# Designing an antibody against the DUF7673 domain-containing protein of Methylococcaceae

Let us begin with a phenylalanine. It sits on a loop of the target, beside a threonine and an asparagine, and it faces a helix carrying a lysine. An antibody here has to satisfy greasy surface and charge at close quarters.

The target is the DUF7673 domain-containing protein from Methylococcaceae. All the structures and binding outcomes below are computational predictions, and none was measured at the bench.

Target sequence: MAAYDPADTHEEDRNQAVNEFLHRLNAFDAERQSALEAGVPALGRLAKIAGGDTGQASKVRRFLLGLYNGPRFPFVLTELRGLDKQLFEDCMSVLRLDARATIKEVHQYFTNGSDLFEKWAKLESKR

Starting antibody, heavy chain (HC) then light chain (LC): VH: EVQLVESGGGLVKPGGSLKLSCAASGFTVSDYSMSWVRQTPEKRLEWVAMIKSKGDETYYPDSVKGRFTISRDNAKNTLYLQMSSLRSEDTAMYYCARIDWFGQFDYWGQGTLVTVSA VL: DIQMTQSPASQSASLGESVTITCLASQTILVILAWYQQKPGKSPQLLIYATSVLADGVPSRFSGSGSGTKFSFKISSLQAEDFVSYYCQQHYNEHSTFGGGTKLEIK

Modelled complex:
């Protein structure tokens, strides 16, 4: 029968603490992955709308521009009240992506994203 | 309707050069990054060049870097691939492809065949 | 460069069955993954982008999922026209790479 060793008890406690820490890191990674899974497709749907010439398209452009550069393009949050339900939900998914995952700037998910967003800015300045 | 039409393929000896063209229509070409993708006889797809919408940045895999040059003429709605120092492993069907917002290739041409053989 | 390992290389199935194709990335690509269909003698056609978003006109029997390094592509209720080749593609950075392809054959 092996002799009791207090160092073995400390090793087990440290292993439990490390495992607990890794579980919390995995939960954070799961939240980030969930935000990406919903947010990137939602961003794509919003971008399709942003190219149009409707009132919904203009609101979506201003919402995305606000994420892109808030100081240049301040966004009035109450404009979200005028969005169709699906567009509203897509905006929420993009907000979660931007705020909870925060892996890239919103325009950096797009190839040529800076040019795309500046094209949208021109559309808004003409209105 | 979006259309991409490749041309300029053919038979060339190892060490030779060839220039491919891609005529684009049905969209504002200057809004898009463009790419060349090849398919080998073994049916593998390999990206070989990418050019940003303004033509100011180009990217290549190590397998073709220094030998291939992608370029574009937005006024003519045309994409080019200049190939030099060609090798037998460059034998493939070469496709012109449009890059959509997230980097996927949403439209492809029919391809032009390049055969590199002694 | 990011390596994409696609499996299986070949798969047999019957009409009406479901199949799943897997792509593994050598490092995280977040959700920046696309799936293509290629019919014999034709160029590839985009089916899915951003892991799970169907391209316009693509039937709902096609679906995609995954994130990070492991991605799946599923065809439910296989139709005769589905027995062709499929490829995944990452474009997380400027150096896009493709999986090796999967040829789907009818039993």
């Amino acid at each position: 029968m092996a002799a009791y060793d207090p160092a073995d008890t400390h090793e087990e406690d440290r292993n439990q603490a490390v495992n607990e820490f890794l579980h919390r890191l995995n939960a954070f990674d799961a939240e980030r992955q969930s935000a990406l899974e919903a947010g990137v497709p939602a961003l794509g749907r919003l971008a399709k709308i942003a190219g149009g010439d409707t009132g919904q398209a203009s609101k979506v452009r201003r919402f995305l521009l606000g994420l892109y550069n808030g100081p240049r393009f301040p966004f009035v949050l109450t404009e979200l009240r005028g969005l169709d339900k699906q567009l509203f939900e897509d905006c929420m998914s993009v907000l979660r992506l931007d705020a909870r995952a925060t892996i890239k700037e919103v325009h950096q998910y797009f190839t040529n994203g800076s040019d795309l967003f500046e094209k949208w800015a021109k559309l808004e300045s003409k209105r | 309707e979006v259309q991409l039409v490749e041309s300029g393929g053919g038979l060339v000896k190892p060490g030779g050069s060839l220039k491919l063209s891609c005529a684009a229509s049905g969209f504002t070409v200057s809004d898009y990054s463009m790419s060349w993708v090849r398919q080998t006889p073994e049916k593998r797809l390999e990206w070989v060049a990418m050019i940003k919408s303004k033509g100011d940045e180009t990217y290549y895999p190590d397998s073709v870097k220094g030998r291939f040059t992608i370029s574009r003429d937005n006024a003519k709605n045309t994409l080019y691939l200049q190939m030099s120092s060609l090798r037998s492993e460059d034998t493939a069907m070469y496709y012109c492809a449009r890059i959509d917002w997230f980097g996927q290739f949403d439209y492809w041409g029919q391809g032009t065949l390049v055969t590199v053989s002694a | 460069d990011i390596q994409m390992t696609q499996s299986p290389a070949s798969q047999s199935a019957s009409l009406g069955e479901s199949v799943t194709i897997t792509c593994l990335a050598s490092q995280t690509i977040l959700v920046i993954l696309a799936w293509y269909q290629q019919k014999p003698g034709k160029s590839p056609q985009l089916l899915i982008y951003a892991t799970s978003v169907l391209a316009d006109g693509v039937p709902s029997r096609f679906s995609g999922s995954g994130s990070g390094t492991k991605f799946s592509f599923k065809i439910s209720s296989l139709q005769a026209e589905d027995f062709v080749s499929y490829y995944c593609q990452q474009h997380y950075n400027e150096h896009s790479t493709f999986g090796g392809g999967t040829k789907l054959e009818i039993k």

Residues are numbered sequentially along each chain. The phenylalanine is F110, its neighbors are T111 and N112, and the lysine is K48. In the starting model, HC W101 and F102 covered F110, HC D31 paired with K119, and LC L30, V31 and V53 lined the helix residues L36, V40 and P41. Each step below was compared with the reference, meaning the best design so far.

## Step 1: HC W101F + LC L30V + LC A50K

In the reference, HC W101 packed against A47, K48, F110 and L116, and its backbone hydrogen-bonded to that of T111. LC L30 lay on L36 and I103, while LC A50 only grazed V40 and P41. The triple substitution was far inferior by the score, so the reference stayed. The model gave no trustworthy pose, so the loss could not be traced to contacts or to any one of the three.

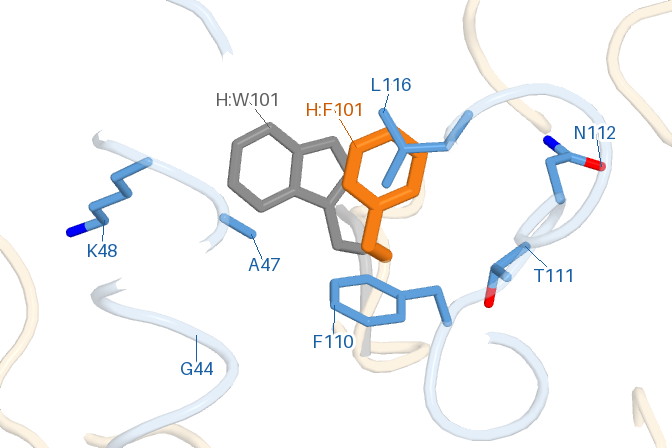
HC W101F, with the variant laid onto the earlier design's pose: old side chain gray, new one orange, and target residues G44, A47, K48, F110, T111, N112 and L116 blue. In every panel, a dashed line is a polar contact in that particular model; the description keeps to bonds found in a majority of the models.

## Step 2: LC I32F

LC I32 made only light contact with V40 of the target. With phenylalanine there, predicted affinity increased, and F32 entered the reference. The new ring packed on V40 and Y109, and its larger nonpolar surface probably helped.

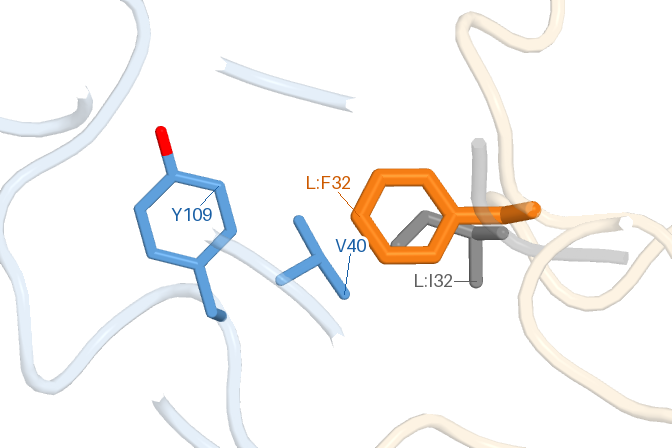
LC I32F beside target residues V40 and Y109.

## Step 3: HC W101L

HC W101 still covered A47, K48 and F110 and kept its backbone bond to T111. The leucine version was superior by the score and became the reference. L101 held those contacts and added G44, while neighboring HC D100 formed a salt bridge with K48. That charge pair may have outweighed the contacts lost on the light chain, including D56 with K48.

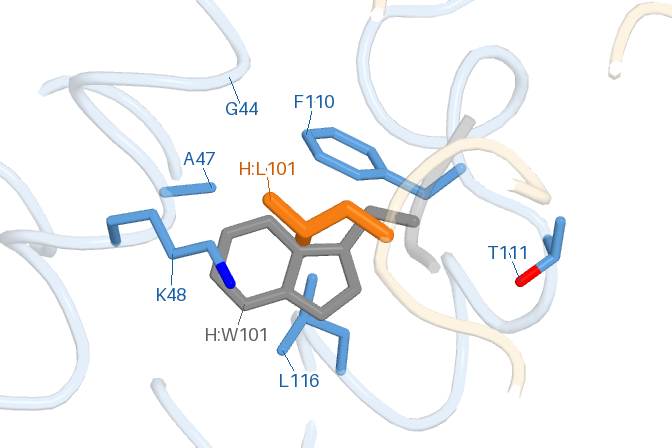
HC W101L beside target residues G44, A47, K48, F110, T111 and L116.

## Step 4: LC V31P

LC V31 packed on E37 and V40. Substituting proline left predicted affinity essentially unchanged, and the reference kept its valine. P31 still packed on V40 but no longer on E37. Both side chains are small and nonpolar, which may be why the exchange was neutral.

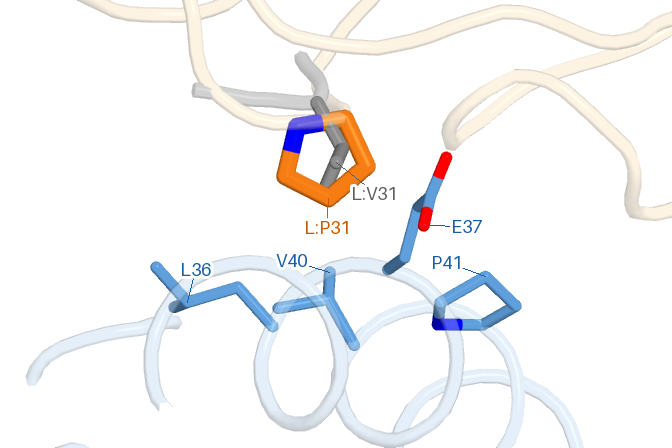
LC V31P beside target residues L36, E37, V40 and P41.

## Step 5: HC G103M

HC G103, with no side chain to offer, just brushed T111. Methionine made no real difference by the score, and glycine stayed in the reference. M103 did pack on T111; the contacts do not say why this brought no gain.

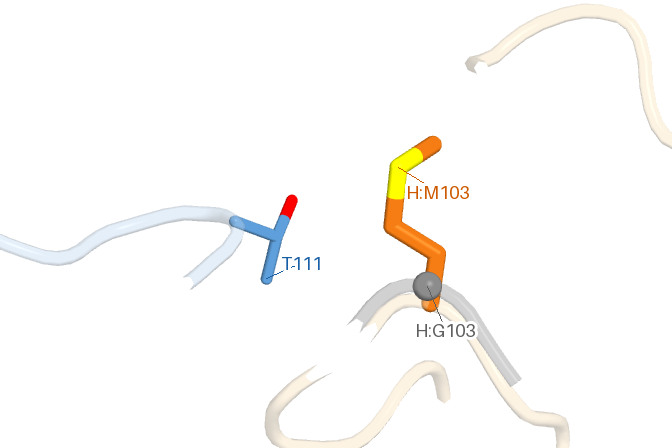
HC G103M beside target residue T111.

## Step 6: HC K54L + HC L101Y + LC Y49N

HC K54 formed a salt bridge with D115. HC L101 packed on G44, A47, K48 and F110, with backbone bonds to T111, and LC Y49 lightly touched G44 and K48. Predicted affinity decreased greatly, and the reference was retained. L54 could not pair with D115, Y101 lost G44, N49 had no lasting contact, and the HC D100 bridge to K48 disappeared. Lost charge pairing is a plausible contributor, but the three substitutions were not separated.

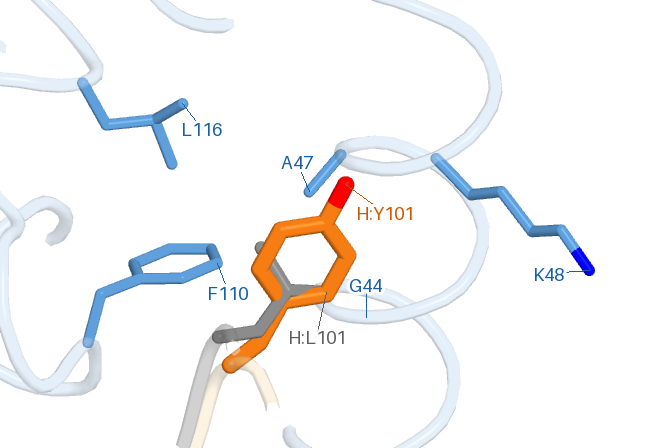
HC L101Y beside target residues G44, A47, K48, F110 and L116.

## Step 7: HC S33H + HC Q104E + LC V31P

HC S33 hydrogen-bonded to N112, HC Q104 had no steady contact with the target, and LC V31 again packed on E37 and V40. Together the substitutions were superior by the score, and all three joined the reference. The H33 side chain hydrogen-bonded to the backbone of T111 and packed on T111 and N112. E104 still touched nothing steadily, and P31 kept V40. The larger, polar histidine is a reasonable candidate for the gain, since V31P alone had been neutral, but H33 was never tried by itself.

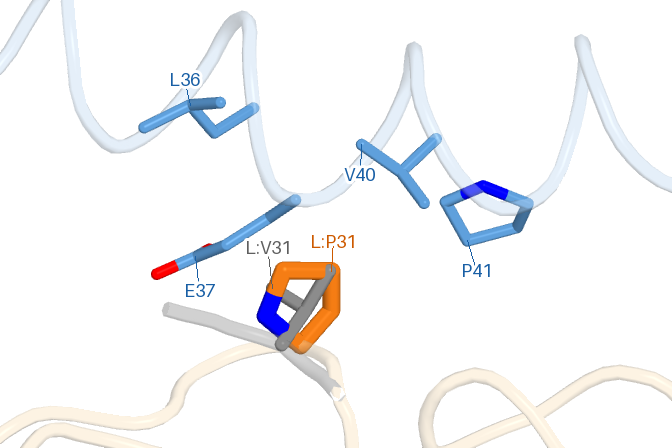
LC V31P beside target residues L36, E37, V40 and P41.

## Step 8: LC H95R

LC H95 had no steady contact with the target. Arginine scored about level with it, so histidine remained in the reference. R95 found no steady partner either, which fits the flat result.

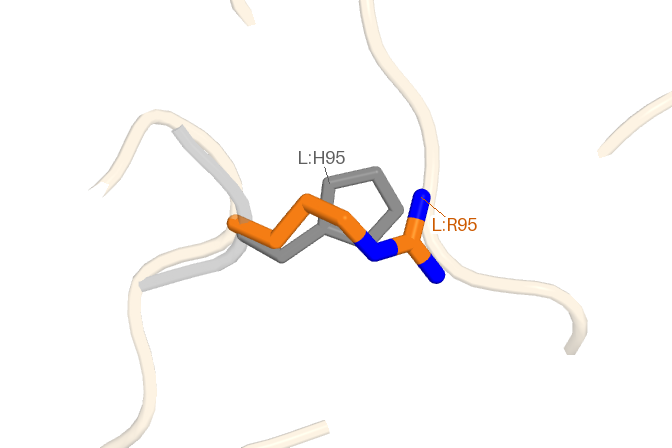
LC H95R, with no target residue close enough to be drawn.

## Step 9: LC L30F + LC F32D + LC V53R

LC L30 packed on E37, LC F32 on V40, and LC V53 on P41. By the score, this trio was far inferior, and the reference did not move. No reliable pose emerged. Placing charge at 32 and 53, both beside nonpolar residues, may have hurt, though the blame cannot be divided.

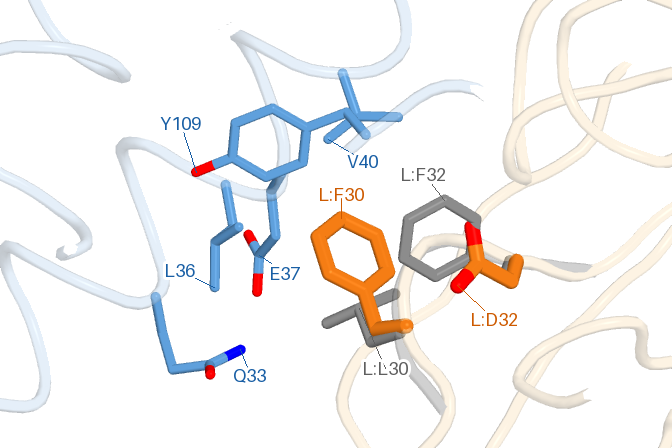
LC L30F and F32D, with the variant laid onto the earlier design's pose, beside target residues Q33, L36, E37, V40 and Y109.

## Step 10: LC P31D

LC P31, now part of the reference, packed on V40. Aspartate brought a large decrease in predicted affinity, and proline was kept. D31 of the light chain still lay against V40, but the HC D31 bridge to K119 was lost, as was LC L30 packing on E37. A charged group pressed against nonpolar V40 is a likely cost.

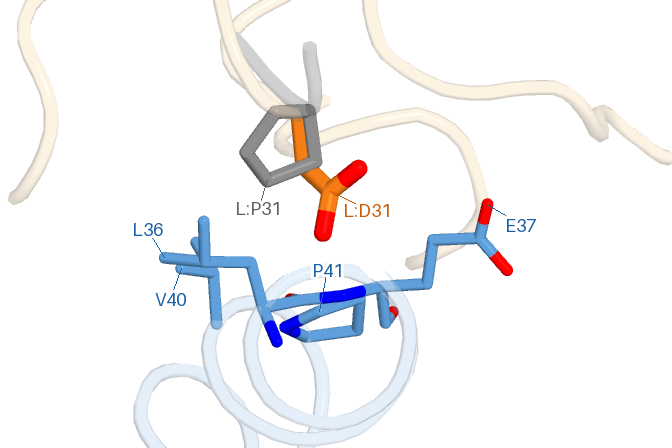
LC P31D beside target residues L36, E37, V40 and P41.

## Step 11: HC D31L + HC L101E + LC P31N

HC D31 bridged to K119, and its backbone hydrogen-bonded to N112. HC L101 packed on G44, A47, K48 and F110, and LC P31 on V40. The combination was far inferior by the score, leaving the reference as it was. With no dependable pose, its contacts could not be read. Leucine cannot form the K119 salt bridge, but how much that mattered among three substitutions is unknown.

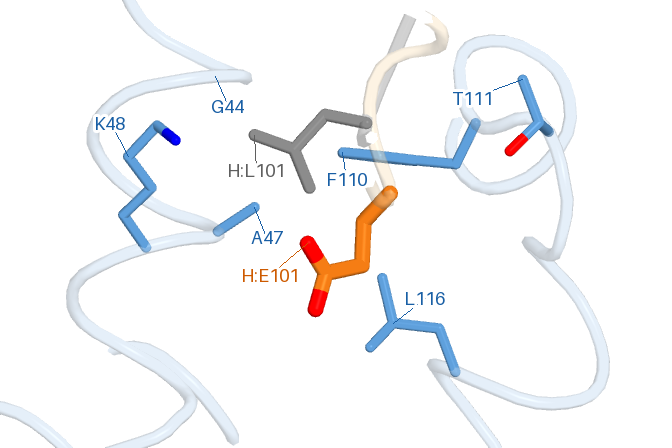
HC L101E beside target residues G44, A47, K48, F110, T111 and L116.

## Step 12: LC F32I

LC F32 packed on V40. This substitution restored the isoleucine of the starting antibody, now in a changed setting. Predicted affinity increased, and I32 entered the reference. I32 itself only skimmed V40 and Y109, yet LC L30 now packed on L36, K104 and Y109. The smaller side chain may have left L30 more room. The contacts do not settle why the preference at 32 reversed since step 2.

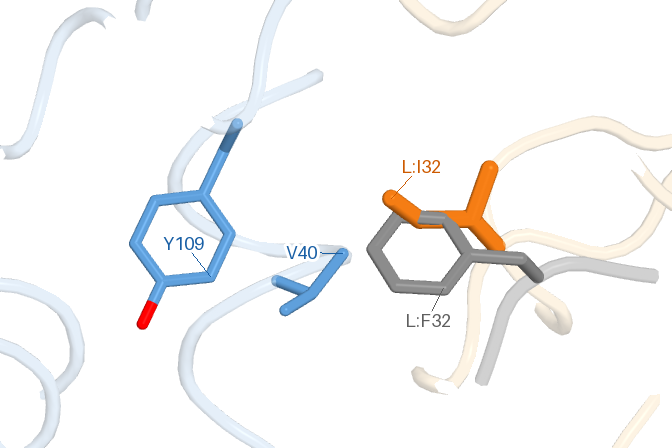
LC F32I beside target residues V40 and Y109.

## Step 13: HC L101Y + HC F102S + LC A50T

HC L101 packed on A47, K48 and F110, HC F102 on G44, Y109 and F110, and LC A50 lightly met V40 and P41. The result was a large drop in predicted affinity, and the reference held. Y101 reached L116 and its side chain hydrogen-bonded to the backbone of K48, but S102 merely grazed F110 and T111. T50 changed little, and the HC D100 bridge to K48 was gone. The small, polar serine probably gave up useful nonpolar contact, though its share was not isolated.

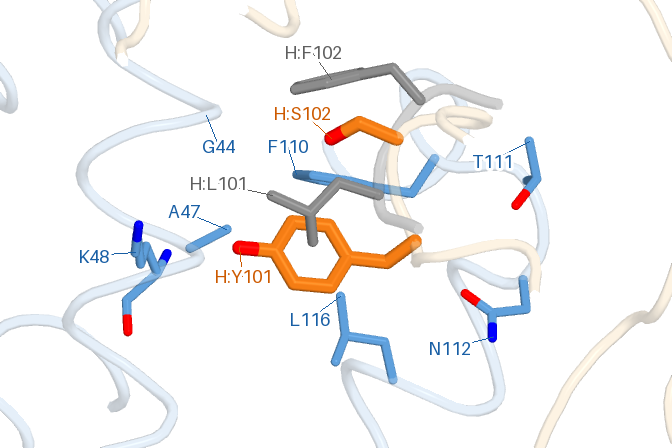
HC L101Y and F102S beside target residues G44, A47, K48, F110, T111, N112 and L116.

## Step 14: HC F102I

HC F102 packed on G44, Y109 and F110. Isoleucine alone proved far inferior by the score, and phenylalanine stayed in the reference. I102 had only slight contact with V40, Y109 and T111. It is nonpolar too, so the loss probably reflects the missing size and aromatic ring.

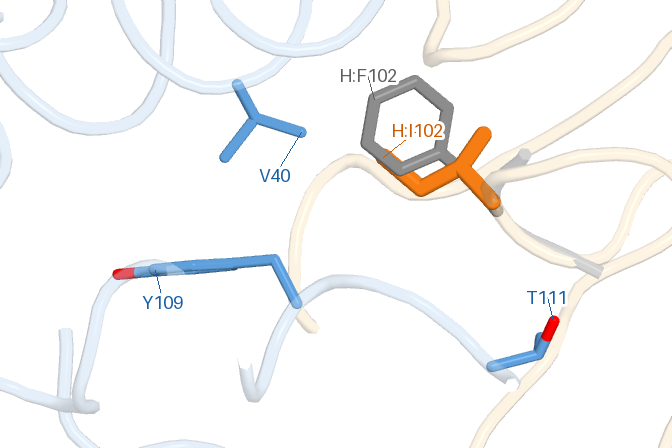
HC F102I, with the old binder laid onto the new pose, beside target residues V40, Y109 and T111.

## Step 15: LC P31K

LC P31 packed on L36 and V40. Lysine cut predicted affinity sharply, so proline remained in the reference. K31 gained a salt bridge with E37 and packed on E37, V40 and P41. Those contacts alone would not foretell the loss; one possible reason is the cost of holding a charge against nonpolar residues.

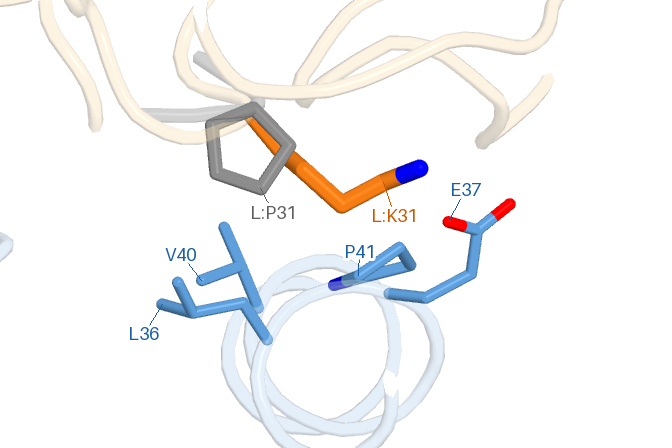
LC P31K beside target residues L36, E37, V40 and P41.

## Step 16: HC L101W

HC L101 packed on A47, K48 and F110, with its backbone bonded to that of T111. Returning to tryptophan was inferior by the score, and the reference kept leucine. W101 added contact with L116, but the HC D100 bridge to K48 was lost, a likely part of the cost even though LC D56 took up K48.

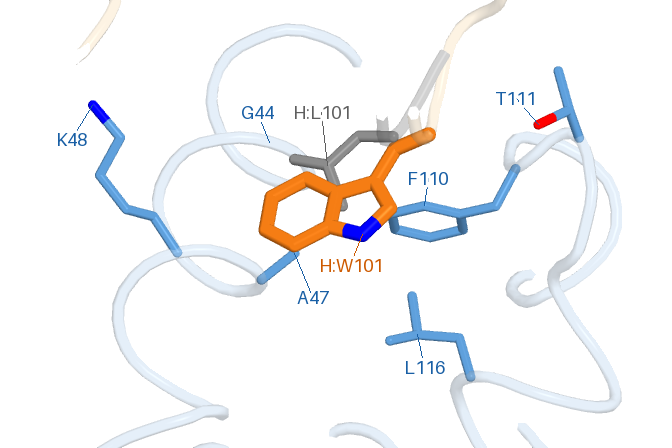
HC L101W beside target residues G44, A47, K48, F110, T111 and L116.

## Step 17: LC H91Y

LC H91 barely met T111. Tyrosine left the score practically where it was, and histidine was kept. Y91 packed on T111, but the contacts do not explain why this added nothing.

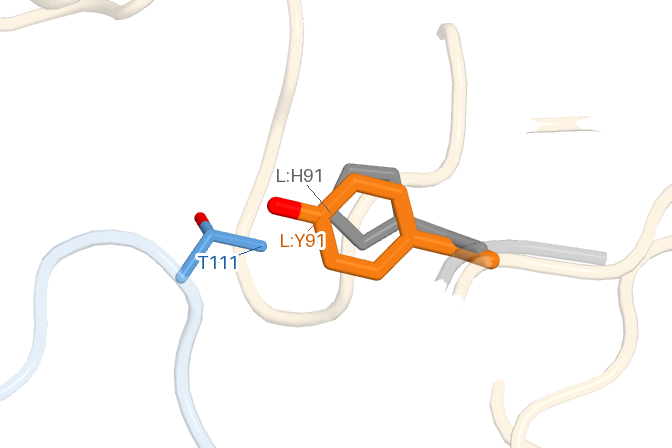
LC H91Y beside target residue T111.

## The resulting antibody

The overall best was the reference set at step 12. It differed from the starting antibody by HC S33H + HC W101L + HC Q104E + LC V31P, with isoleucine back at LC 32. It was far superior to the start by the score, and its modelled interface was confident.

Best design, heavy chain then light chain: VH: EVQLVESGGGLVKPGGSLKLSCAASGFTVSDYHMSWVRQTPEKRLEWVAMIKSKGDETYYPDSVKGRFTISRDNAKNTLYLQMSSLRSEDTAMYYCARIDLFGEFDYWGQGTLVTVSA VL: DIQMTQSPASQSASLGESVTITCLASQTILPILAWYQQKPGKSPQLLIYATSVLADGVPSRFSGSGSGTKFSFKISSLQAEDFVSYYCQQHYNEHSTFGGGTKLEIK

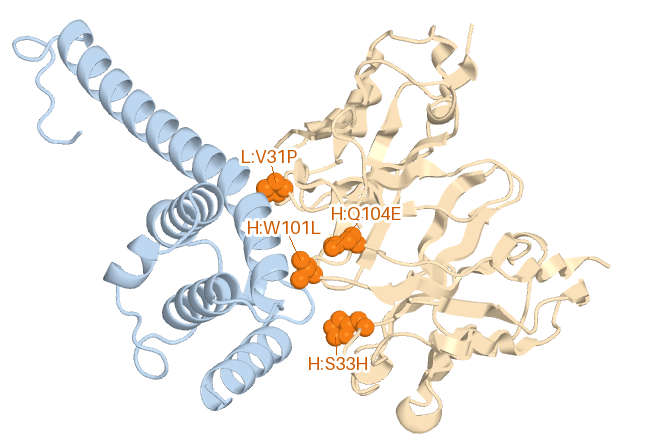
The whole final complex, target pale blue and binder pale orange, with the side chains that differ from the start as orange spheres.

## What this target wants from a binder

The predictions favored a heavy chain that carried the center. At HC 102 they favored a large aromatic against G44, Y109 and F110: isoleucine failed alone, and serine failed in company. At HC 101 they favored leucine over tryptophan in two settings; phenylalanine, tyrosine and glutamate appeared only in losing combinations.

Around that center, the model used charge pairs: HC D31 with K119, HC K54 with D115, and HC D100 with K48. Keeping them looks prudent, although D31 and K54 were replaced only alongside other substitutions, and D100 never was. Histidine at HC 33 is favored with similar caution, for its contacts with T111 and N112.

On the light chain, position 31 favored a small nonpolar side chain near L36 and V40. Valine and proline were equivalent when compared directly, while either charge was strongly disfavored, even with a salt bridge to E37. Leucine at 30 and valine at 53 suited their nonpolar neighbors, but their replacements were never tested singly. The choice at 32 depended on its surroundings, with isoleucine preferred in the final one.

The predictions also advise against chasing contact for its own sake: extra packing on T111 from HC 103 or LC 91 brought no gain.